# Light- and heavy-chain mutations at a mixed apolar and basic site on a DUF5753 domain

Target, DUF5753 domain-containing protein from Streptosporangiaceae: MSICAHRLACEEETRHQRLAMLRHALQQQGHPSTLVRHRHGRWSLKSGGQTVYCGGADGVYAYITQHGLILVPADDDNLAHAVQRLIDGHLR

Starting antibody Fv, heavy chain then light chain: VH: QVQLQESGPGLVKPSQTLSLSCTVSGGSLSSSGLSNSWIRQYPGKGLEWIGYIFSSGFSFYNPSLKSRITISQHTSENQFSLKLNSVTVADTAVYYCARHEELLGSGDIEEIWGQGTMVTVSS VL: QSVLTQPPSASGSPGQSVTISCTGTSSDDGFPQFVSWYQHHPGKAPKLIISEVTKRASGVPDRFSGSKSGNTASLTVSGLQAEDEAEYYCSSLNLDLNHVFGGGTKLTVL

Here is the predicted structure of the unmutated complex.
């Protein structure tokens, strides 16, 4: 049987994992960040006074700034770009 | 000032592919922290996002159109494009391109639209 | 996923206030639905006037204001002027990255 019989829970867990990836990458660059849990299995990431969200479904995910700007895809290939964007642009 | 201009045919026959380009002037497609998008407006109806493309070349598409869309970036021409396959009269609309950029220093979001181009799908 | 419902029309006299509703936005705590408002005059491109529910875009007069309560966002235009006659669209970015627009509201200045 498909593990995605609870599709909403699968999507929220995937978004959570993508934020955890970003948190880990920020910490590797010496920038502290905190995952914040919300209701219904939702998460956000706080870093340097900024809040980042993850959106997406069905294998297509992106980081979203607290201002609603879709930042970059939330995947391994774009992780370094997301880190640099948060260090440079969103701490000002 | 950055400006966007749509270009492409005004008339397309059903079942053909609609191809549009958006030329960016006064700015670059390679700027960090920007995305470009296509939006359309039906006659007598509202607006619909078609999709986004980032400077990295990655795209996100409206799920209702996903199987028919390709959005591409052409950095050497400072353009990005839309292809919509297998058009019908329901694809008749004004097509806009738009740029979304966070301004450094202020943190403001700048959103700039082209003037729009009418595309009619008709035999 | 979400349908954003707006009244098809609204009207007011010069100097009055008009509020346009947009229902179907998310009400979930801790994950905001990013709501924007656009002004569209015939023959021109849509213009972003409000983002992030309440943030006026650059150059937009402070007589335009946005708010949200529950699953309903609102645009209020106070001190109504003739040039405010236009179509107004709300939009939101959902968790699935789907970007939706409301059906639009034609604002008439009497």
């Amino acid at each position: 049987m498909s593990i995605c019989a609870h599709r909403l829970a699968c999507e929220e867990e995937t978004r959570h994992q993508r934020l955890a990836m970003l948190r880990h990458a920020l910490q590797q660059q010496g920038h502290p960040s905190t995952l914040v849990r919300h209701r219904h299995g939702r998460w956000s990431l706080k870093s340097g006074g900024q809040t980042v969200y993850c959106g997406g479904a069905d294998g297509v995910y992106a980081y979203i700034t607290q201002h609603g700007l879709i930042l970059v895809p939330a995947d391994d290939d774009n992780l370094a770009h997301a880190v640099q964007r948060l260090i440079d642009g969103h701490l000002r | 000032q950055v400006q966007l201009q749509e270009s492409g045919p005004g008339l397309v026959k059903p079942s053909q592919t609609l191809s549009l380009s958006c030329t960016v002037s006064g700015g670059s497609l390679s700027s960090s922290g920007l995305s470009n998008s296509w939006i359309r407006q039906y006659p007598g109806k509202g607006l619909e996002w078609i999709g986004y493309i980032f400077s990295s070349g990655f795209s996100f598409y409206n799920p209702s159109l996903k199987s028919r869309i390709t959005i591409s970036q052409h950095t050497s021409e400072n353009q990005f494009s839309l292809k919509l396959n297998s058009v019908t009269v329901a694809d008749t609309a004004v097509y806009y391109c738009a740029r979304h950029e966070e301004l450094l220093g202020s943190g403001d979001i700048e959103e700039i639209w082209g003037q729009g181009t009418m595309v009619t799908v008709s035999s | 996923q979400s349908v954003l419902t707006q009244p098809p029309s609204a009207s007011g006299s010069p100097g009055q206030s008009v509020t346009i509703s947009c229902t179907g936005t998310s009400s979930d705590d801790g994950f905001p639905q990013f709501v924007s408002w656009y002004q569209h005059h015939p023959g021109k491109a849509p213009k972003l006037i409000i983002s992030e529910v309440t943030k006026r875009a650059s150059g937009v007069p402070d007589r335009f204001s946005g708010s949200k309560s529950g699953n309903t966002a609102s645009l209020t235009v106070s001190g109504l002027q003739a040039e405010d006659e236009a179509e107004y669209y709300c939009s939101s970015l959902n968790l699935d990255l789907n970007h939706v627009f409301g059906g639009g509201t034609k604002l008439t200045v009497l």

Structures and binding effects alike were computed here, and none was measured in the laboratory. Residues are numbered sequentially along each chain shown, not by an antibody scheme.

The site on the target mixes greasy and basic surface. In the starting model, four aromatic residues of heavy CDR-H2, Tyr52, Phe54, Phe58 and Phe60, together covered the target's Val60, Tyr61, Ala62, Ile70 and Pro73. In CDR-H3, heavy Glu102 formed a salt bridge with the target's Arg85, and heavy Ile109 sat against its Leu69. The light chain covered the target's Arg42, Tyr53, Gly55, Gly56, Ala62, Ile64, Gln66, His67, Gly68 and Ile70, using Phe31, Pro32 and Phe34 of CDR-L1, Glu52 of CDR-L2, and Leu93, Leu95 and Leu97 of CDR-L3.

Step 1. Introducing heavy Phe54Arg with light Leu97Pro gave a large predicted decline in binding, so the parent sequence was kept. Phe54 had rested on the target's Ile70 and Pro73, and Leu97 on its Gly55, Gly56, Ala62 and Ile64. Neither new residue was placed reliably by the model. A charged arginine probably suited the apolar patch under Phe54 poorly, but the two effects cannot be separated.

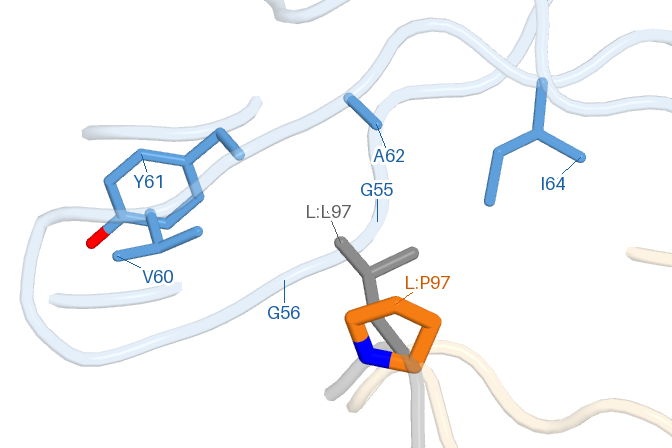
Light Leu97Pro, with the old side chain in gray, the new one in orange and target residues including Gly55, Gly56, Ala62 and Ile64 in blue. The close-ups each come from a single predicted structure, whose polar contacts are dashed; the text counts only contacts that most of the models share.

Step 2. Heavy Ile109Val, light Glu52Asn and light Leu93Met, placed in the parent sequence, left predicted binding about where it was, and none was carried forward. Val109 lost the steady contact with the target's Leu69. Asn52 kept its hydrogen bond to the target's His67 and added one from its side chain to the backbone of Gln66. Met93 stayed on Ile64 but exchanged Ile70 for Gly68. Methionine, also large and apolar, probably served much as leucine had.

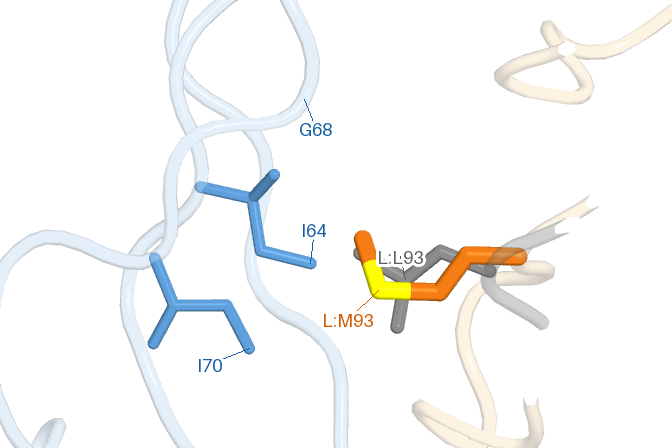
Light Leu93Met beside the target's Ile64, Gly68 and Ile70.

Step 3. With heavy Glu102Pro, light Asp29Arg and light Phe31Leu together, interaction with the target was predicted to be disfavoured, and the parent sequence stood. Pro102 met the target's Leu69 but gave up the salt bridge to Arg85. Arg29 paired with the target's Glu11, yet lay near its Arg15. Leu31 lost the packing on Tyr53 and only grazed Arg42. The lost charge pairing and the new repulsion are plausible contributors, though the three were never tested apart.

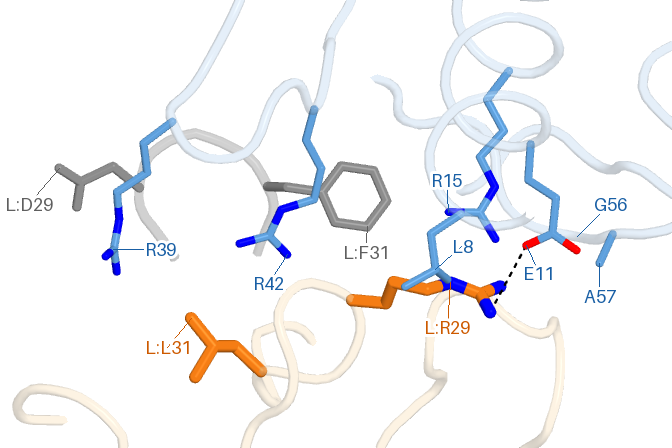
Light Asp29Arg and Phe31Leu, with the old binder laid onto the new pose, near the target's Glu11, Arg15, Arg39 and Arg42.

Step 4. Introducing heavy Leu104Ile and light Leu93Ala gave a large predicted decline in binding, and neither was kept. Leu104 had no lasting contact with the target, whereas Leu93 covered its Ile64 and Ile70. The model did not settle on a dependable placement for either replacement. Alanine's much smaller side chain may have left that apolar pair poorly covered.

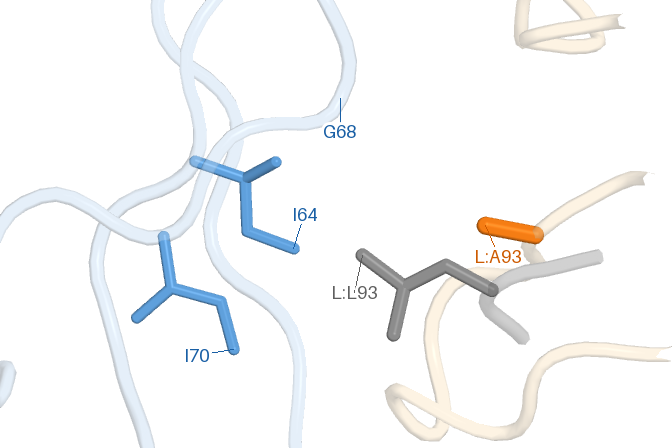
Light Leu93Ala beside the target's Ile64, Gly68 and Ile70.

Step 5. Light Asp28Gly, Leu95Phe and Leu97Asp, placed together in the parent sequence, shifted predicted binding strongly in the unfavorable direction, and all three were dropped. Asp28 had only brushed the target's His40. Leu95 had packed on Arg42 and shared a backbone-to-backbone hydrogen bond with Gly56, while Leu97 had covered Gly55, Gly56, Ala62 and Ile64. No reliable contacts could be read for the variant. A charged aspartate among those mostly apolar neighbours is one likely problem.

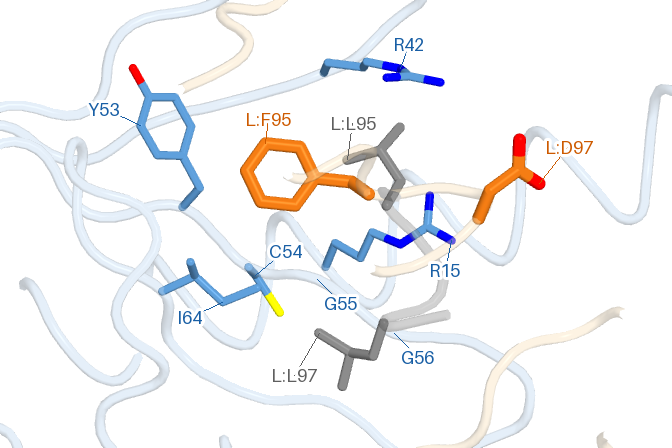
Light Leu95Phe and Leu97Asp near the target's Arg42, Tyr53, Gly55, Gly56 and Ile64.

Step 6. Under light Leu93Asp combined with light Leu95Arg, interaction with the target was predicted to be strongly disfavoured, leaving the parent sequence in place. Leu93 had lain on the target's Ile64 and Ile70, and Leu95 on its Arg42. The new side chains had no trustworthy position in the model. Arg95 would have brought positive charge towards a basic part of the target, and Asp93 would have put charge against isoleucines; either could have hurt.

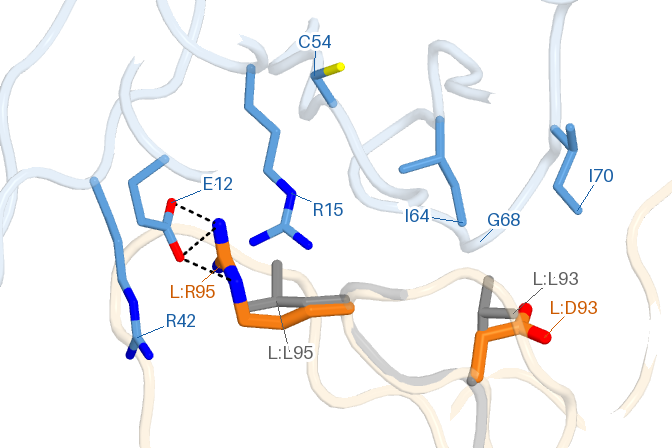
Light Leu95Arg and Leu93Asp near the target's Arg15, Arg42, Ile64 and Ile70.

Step 7. Introducing heavy Leu104Ile with light Phe31Val gave essentially no shift in predicted binding, and the parent sequence was unchanged. Ile104 only skimmed the target's Arg92. Val31 left Tyr53 and packed on Arg42 instead, while light Leu95 lost its own packing on Arg42. One apolar contact with that arginine may simply have replaced another.

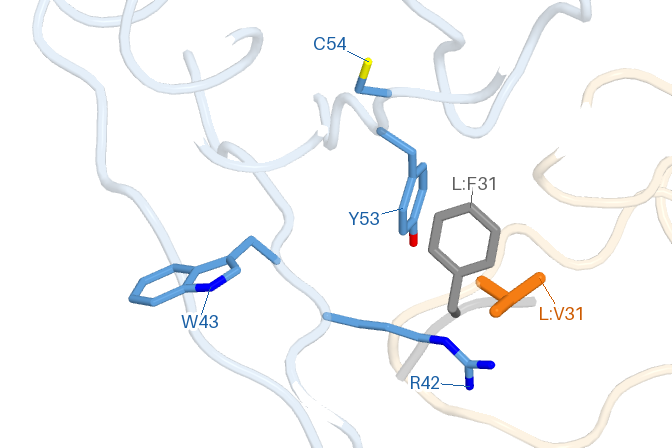
Light Phe31Val, tested with heavy Leu104Ile, near the target's Arg42, Trp43 and Tyr53.

Step 8. Light Phe31Val with light Glu52Tyr, placed in the parent sequence, left predicted binding about level, and neither was carried forward. Val31 again moved from the target's Tyr53 to its Arg42. Tyr52 lost the hydrogen bond that Glu52 made to His67, but packed on both Gln66 and His67. Aromatic contact probably made up for the lost polar one.

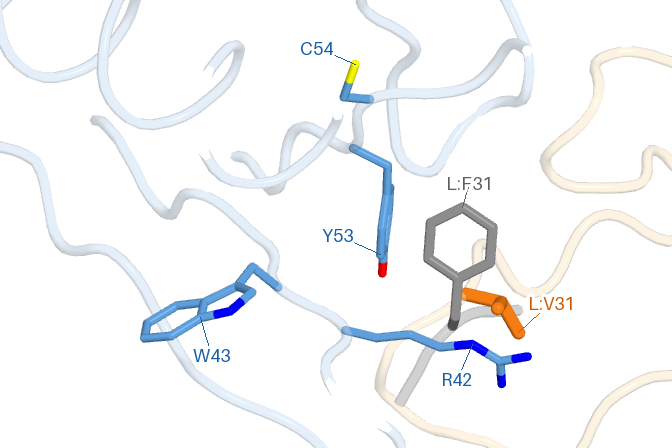
Light Phe31Val, tested with light Glu52Tyr, near the target's Arg42, Trp43 and Tyr53.

Step 9. With heavy Gly33Ser, light Phe34Leu and light Leu93Ile, interaction with the target was predicted to be strongly disfavoured, so none was kept. Gly33 had lightly touched the target's Leu69 and Arg85. Phe34 had spread over Ile64, Gln66, His67 and Gly68, and Leu93 over Ile64 and Ile70. The variant's contacts were too uncertain to read, and nothing here shows which mutation was responsible.

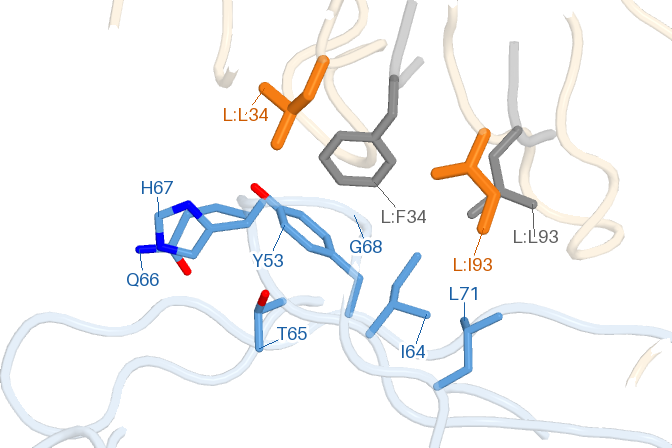
Light Phe34Leu and Leu93Ile near the target's Ile64, Gln66, His67 and Gly68.

Step 10. Introducing heavy Ser56Asn and light Leu97Arg gave a plain predicted decline in binding, and the parent sequence remained. Asn56 still made only slight contact, now with the target's Pro73 as well as Asn78. Arg97 gave up Gly55, Gly56, Ala62 and Ile64 for a glancing touch on Ala57, and light Leu95 lost its packing on Arg42. Long, charged arginine was probably a poor replacement in this apolar spot.

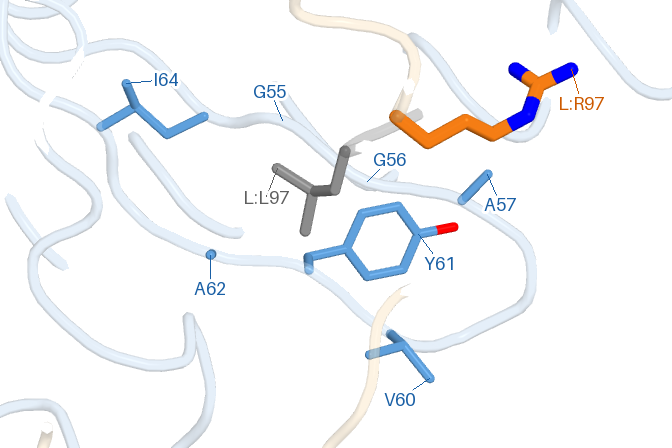
Light Leu97Arg near the target's Gly55, Gly56, Ala57, Ala62 and Ile64.

Step 11. Heavy Glu102Gln and light Leu97Asp, placed in the parent sequence, shifted predicted binding strongly in the unfavorable direction, and both were dropped. Glu102 had paired with the target's Arg85, and Leu97 had its usual apolar contacts around Gly55 and Ile64. Neither replacement was modelled with confidence. Glutamine carries no charge to pair with Arg85, which may have added to any harm from Asp97.

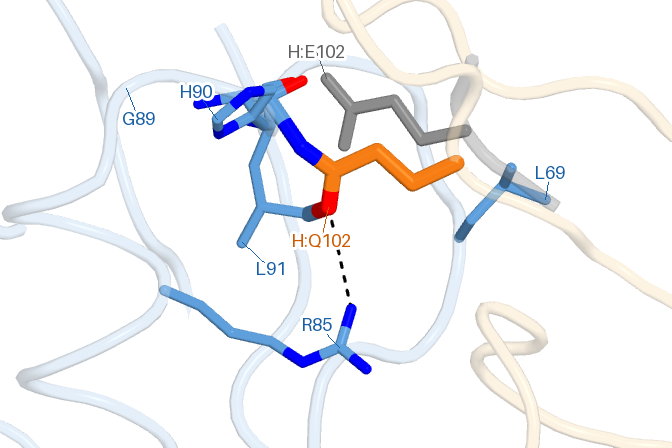
Heavy Glu102Gln near the target's Leu69, Arg85 and His90.

Step 12. With heavy Gly33Met, heavy Glu102Gln and light Leu97Asn, interaction with the target was predicted to be strongly disfavoured, and the parent sequence held. The contacts at stake were Gly33's light touch on the target's Leu69 and Arg85, the Glu102 salt bridge, and Leu97's packing. The model gave no secure replacement for any of them. Polar asparagine may have suited the Leu97 site badly, but the blame could be shared.

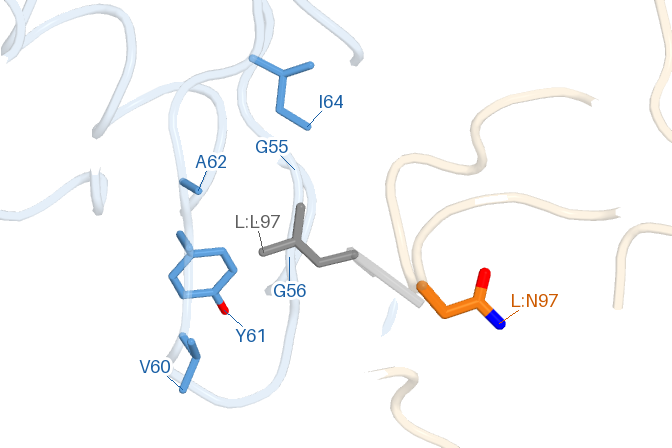
Light Leu97Asn near the target's Gly55, Gly56, Ala62 and Ile64.

Step 13. Introducing heavy His100Tyr, heavy Leu103Ser and light Leu95Val gave a large predicted improvement in binding, and all three entered the parent sequence. Tyr100 and Ser103 had no steady contact with the target. Val95 kept the backbone-to-backbone hydrogen bond with the target's Gly56 and packed on Arg15 as well as Arg42. A compact apolar side chain seems to suit this place, but one added contact hardly accounts for so large a change.

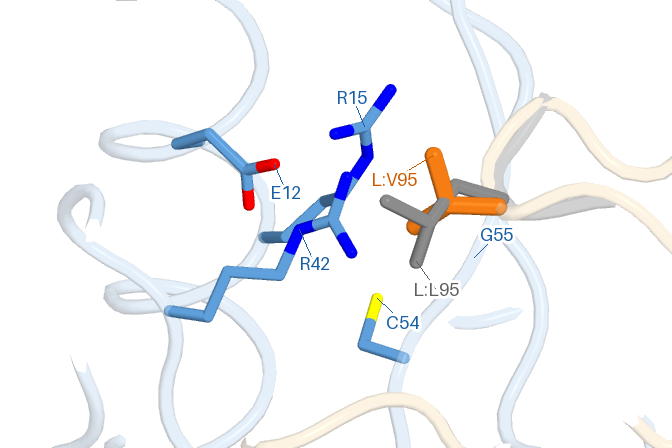
Light Leu95Val near the target's Arg15, Arg42 and Gly55.

Step 14. Light Asp29Val, Gly30Phe and Gln33Asn, placed in the new parent sequence, left predicted binding about where it was, and none was adopted. Salt bridges from Asp29 to the target's Arg39 and from Asp28 to its Arg42 disappeared. Phe30 packed on Gly41 and Arg42, and its backbone hydrogen-bonded to Arg42; Asn33 merely brushed Gln66. Nearby, light Phe31, Pro32 and Asp96 picked up contacts. New packing probably offset the lost charge pairs.

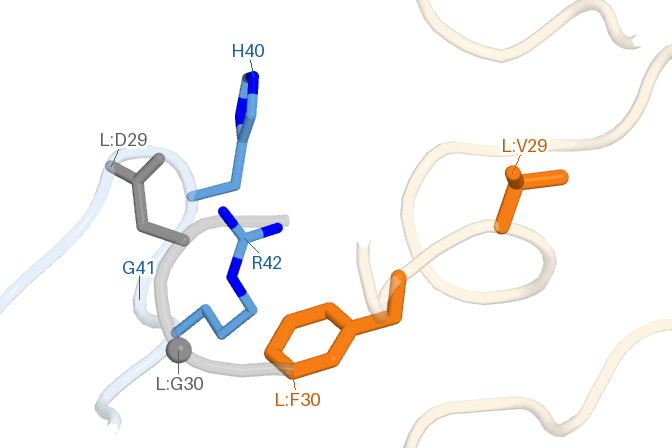
Light Gly30Phe and Asp29Val, with the old binder laid onto the new pose, near the target's His40, Gly41 and Arg42.

Step 15. With light Gly30Met, Val95Thr and Leu97Tyr, interaction with the target was predicted to be strongly disfavoured, so the parent sequence was retained. Val95 had packed on the target's Arg15 and Arg42, and Leu97 on its Gly55, Gly56 and Ile64. No contacts of the variant could be trusted. Threonine is close to valine in size but more polar, and tyrosine is much bulkier than leucine; either change may have mattered.

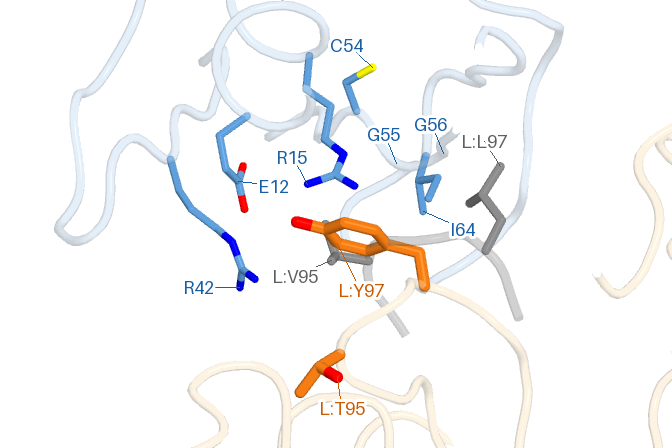
Light Leu97Tyr and Val95Thr, laid onto the parent pose, near the target's Arg15, Arg42, Gly55, Gly56 and Ile64.

Step 16. Introducing heavy Gly107Ser and light Phe34Leu gave a plain predicted improvement in binding, and both were carried forward. Ser107 packed on the target's Arg92, where Gly107 had only grazed His67. Leu34 kept His67 but gave up Tyr53, Ile64, Gln66 and Gly68, while light Pro32 gained Gln66. Serine's added side chain may have helped, but the contacts do not fully explain the gain.

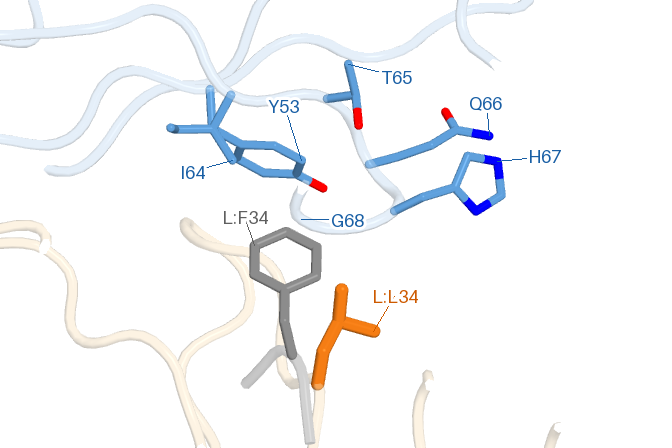
Light Phe34Leu near the target's Tyr53, Ile64, Gln66, His67 and Gly68.

The best design overall was the one from step 16. It carries heavy His100Tyr, Leu103Ser and Gly107Ser with light Phe34Leu and Leu95Val, and its predicted binding was far better than that of the start, on an interface modelled with moderate confidence.

Best design, heavy chain then light chain: VH: QVQLQESGPGLVKPSQTLSLSCTVSGGSLSSSGLSNSWIRQYPGKGLEWIGYIFSSGFSFYNPSLKSRITISQHTSENQFSLKLNSVTVADTAVYYCARYEESLGSSDIEEIWGQGTMVTVSS VL: QSVLTQPPSASGSPGQSVTISCTGTSSDDGFPQLVSWYQHHPGKAPKLIISEVTKRASGVPDRFSGSKSGNTASLTVSGLQAEDEAEYYCSSLNVDLNHVFGGGTKLTVL

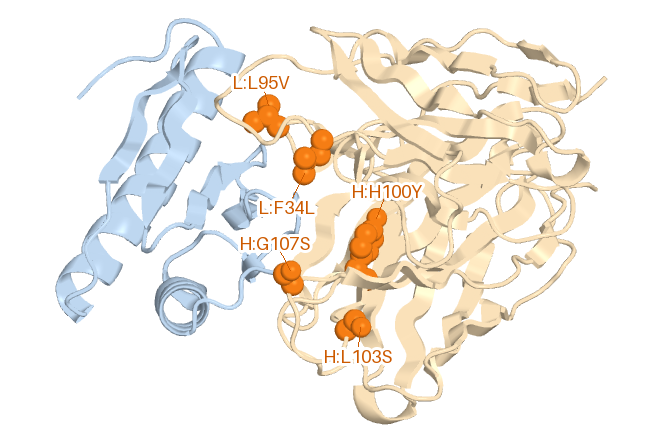
The whole complex, with the target in pale blue, the binder in pale orange and the side chains that differ from the start as orange spheres.

What this target wants from a binder, as far as the predictions go, is apolar cover with well-placed acids. Light position 97 favors leucine against the target's Gly55, Gly56 and Ile64: proline, aspartate, asparagine, arginine and tyrosine all appeared in weaker combinations, though never alone. Light 95 favors compact, apolar valine beside Arg15 and Arg42; phenylalanine, arginine and threonine came with losses, again in company. Light 93 accepted leucine or methionine, while alanine, aspartate and isoleucine occurred only in poor combinations.

Light 31 and 52 looked more forgiving. Valine at 31 held level twice, though leucine there came in a losing set. Asparagine and tyrosine at 52 also held level, so contact with His67 can apparently be made in several ways. Light 34 remains open, since leucine appeared in both a losing and a winning set.

On the heavy chain, the predictions favor keeping the CDR-H2 aromatics over Val60, Tyr61, Ala62, Ile70 and Pro73, and avoiding arginine at 54. Glutamate at 102 is a cautious choice in view of Arg85, although its salt bridge is not among the contacts of the best model. Serine at 107 is worth keeping near Arg92. Acids at light 28 and 29 can pair with Arg42 and Arg39, but step 14 suggests that packing can stand in for them. Above all, the predictions advise against putting charge into the apolar patches or more positive charge beside the target's arginines.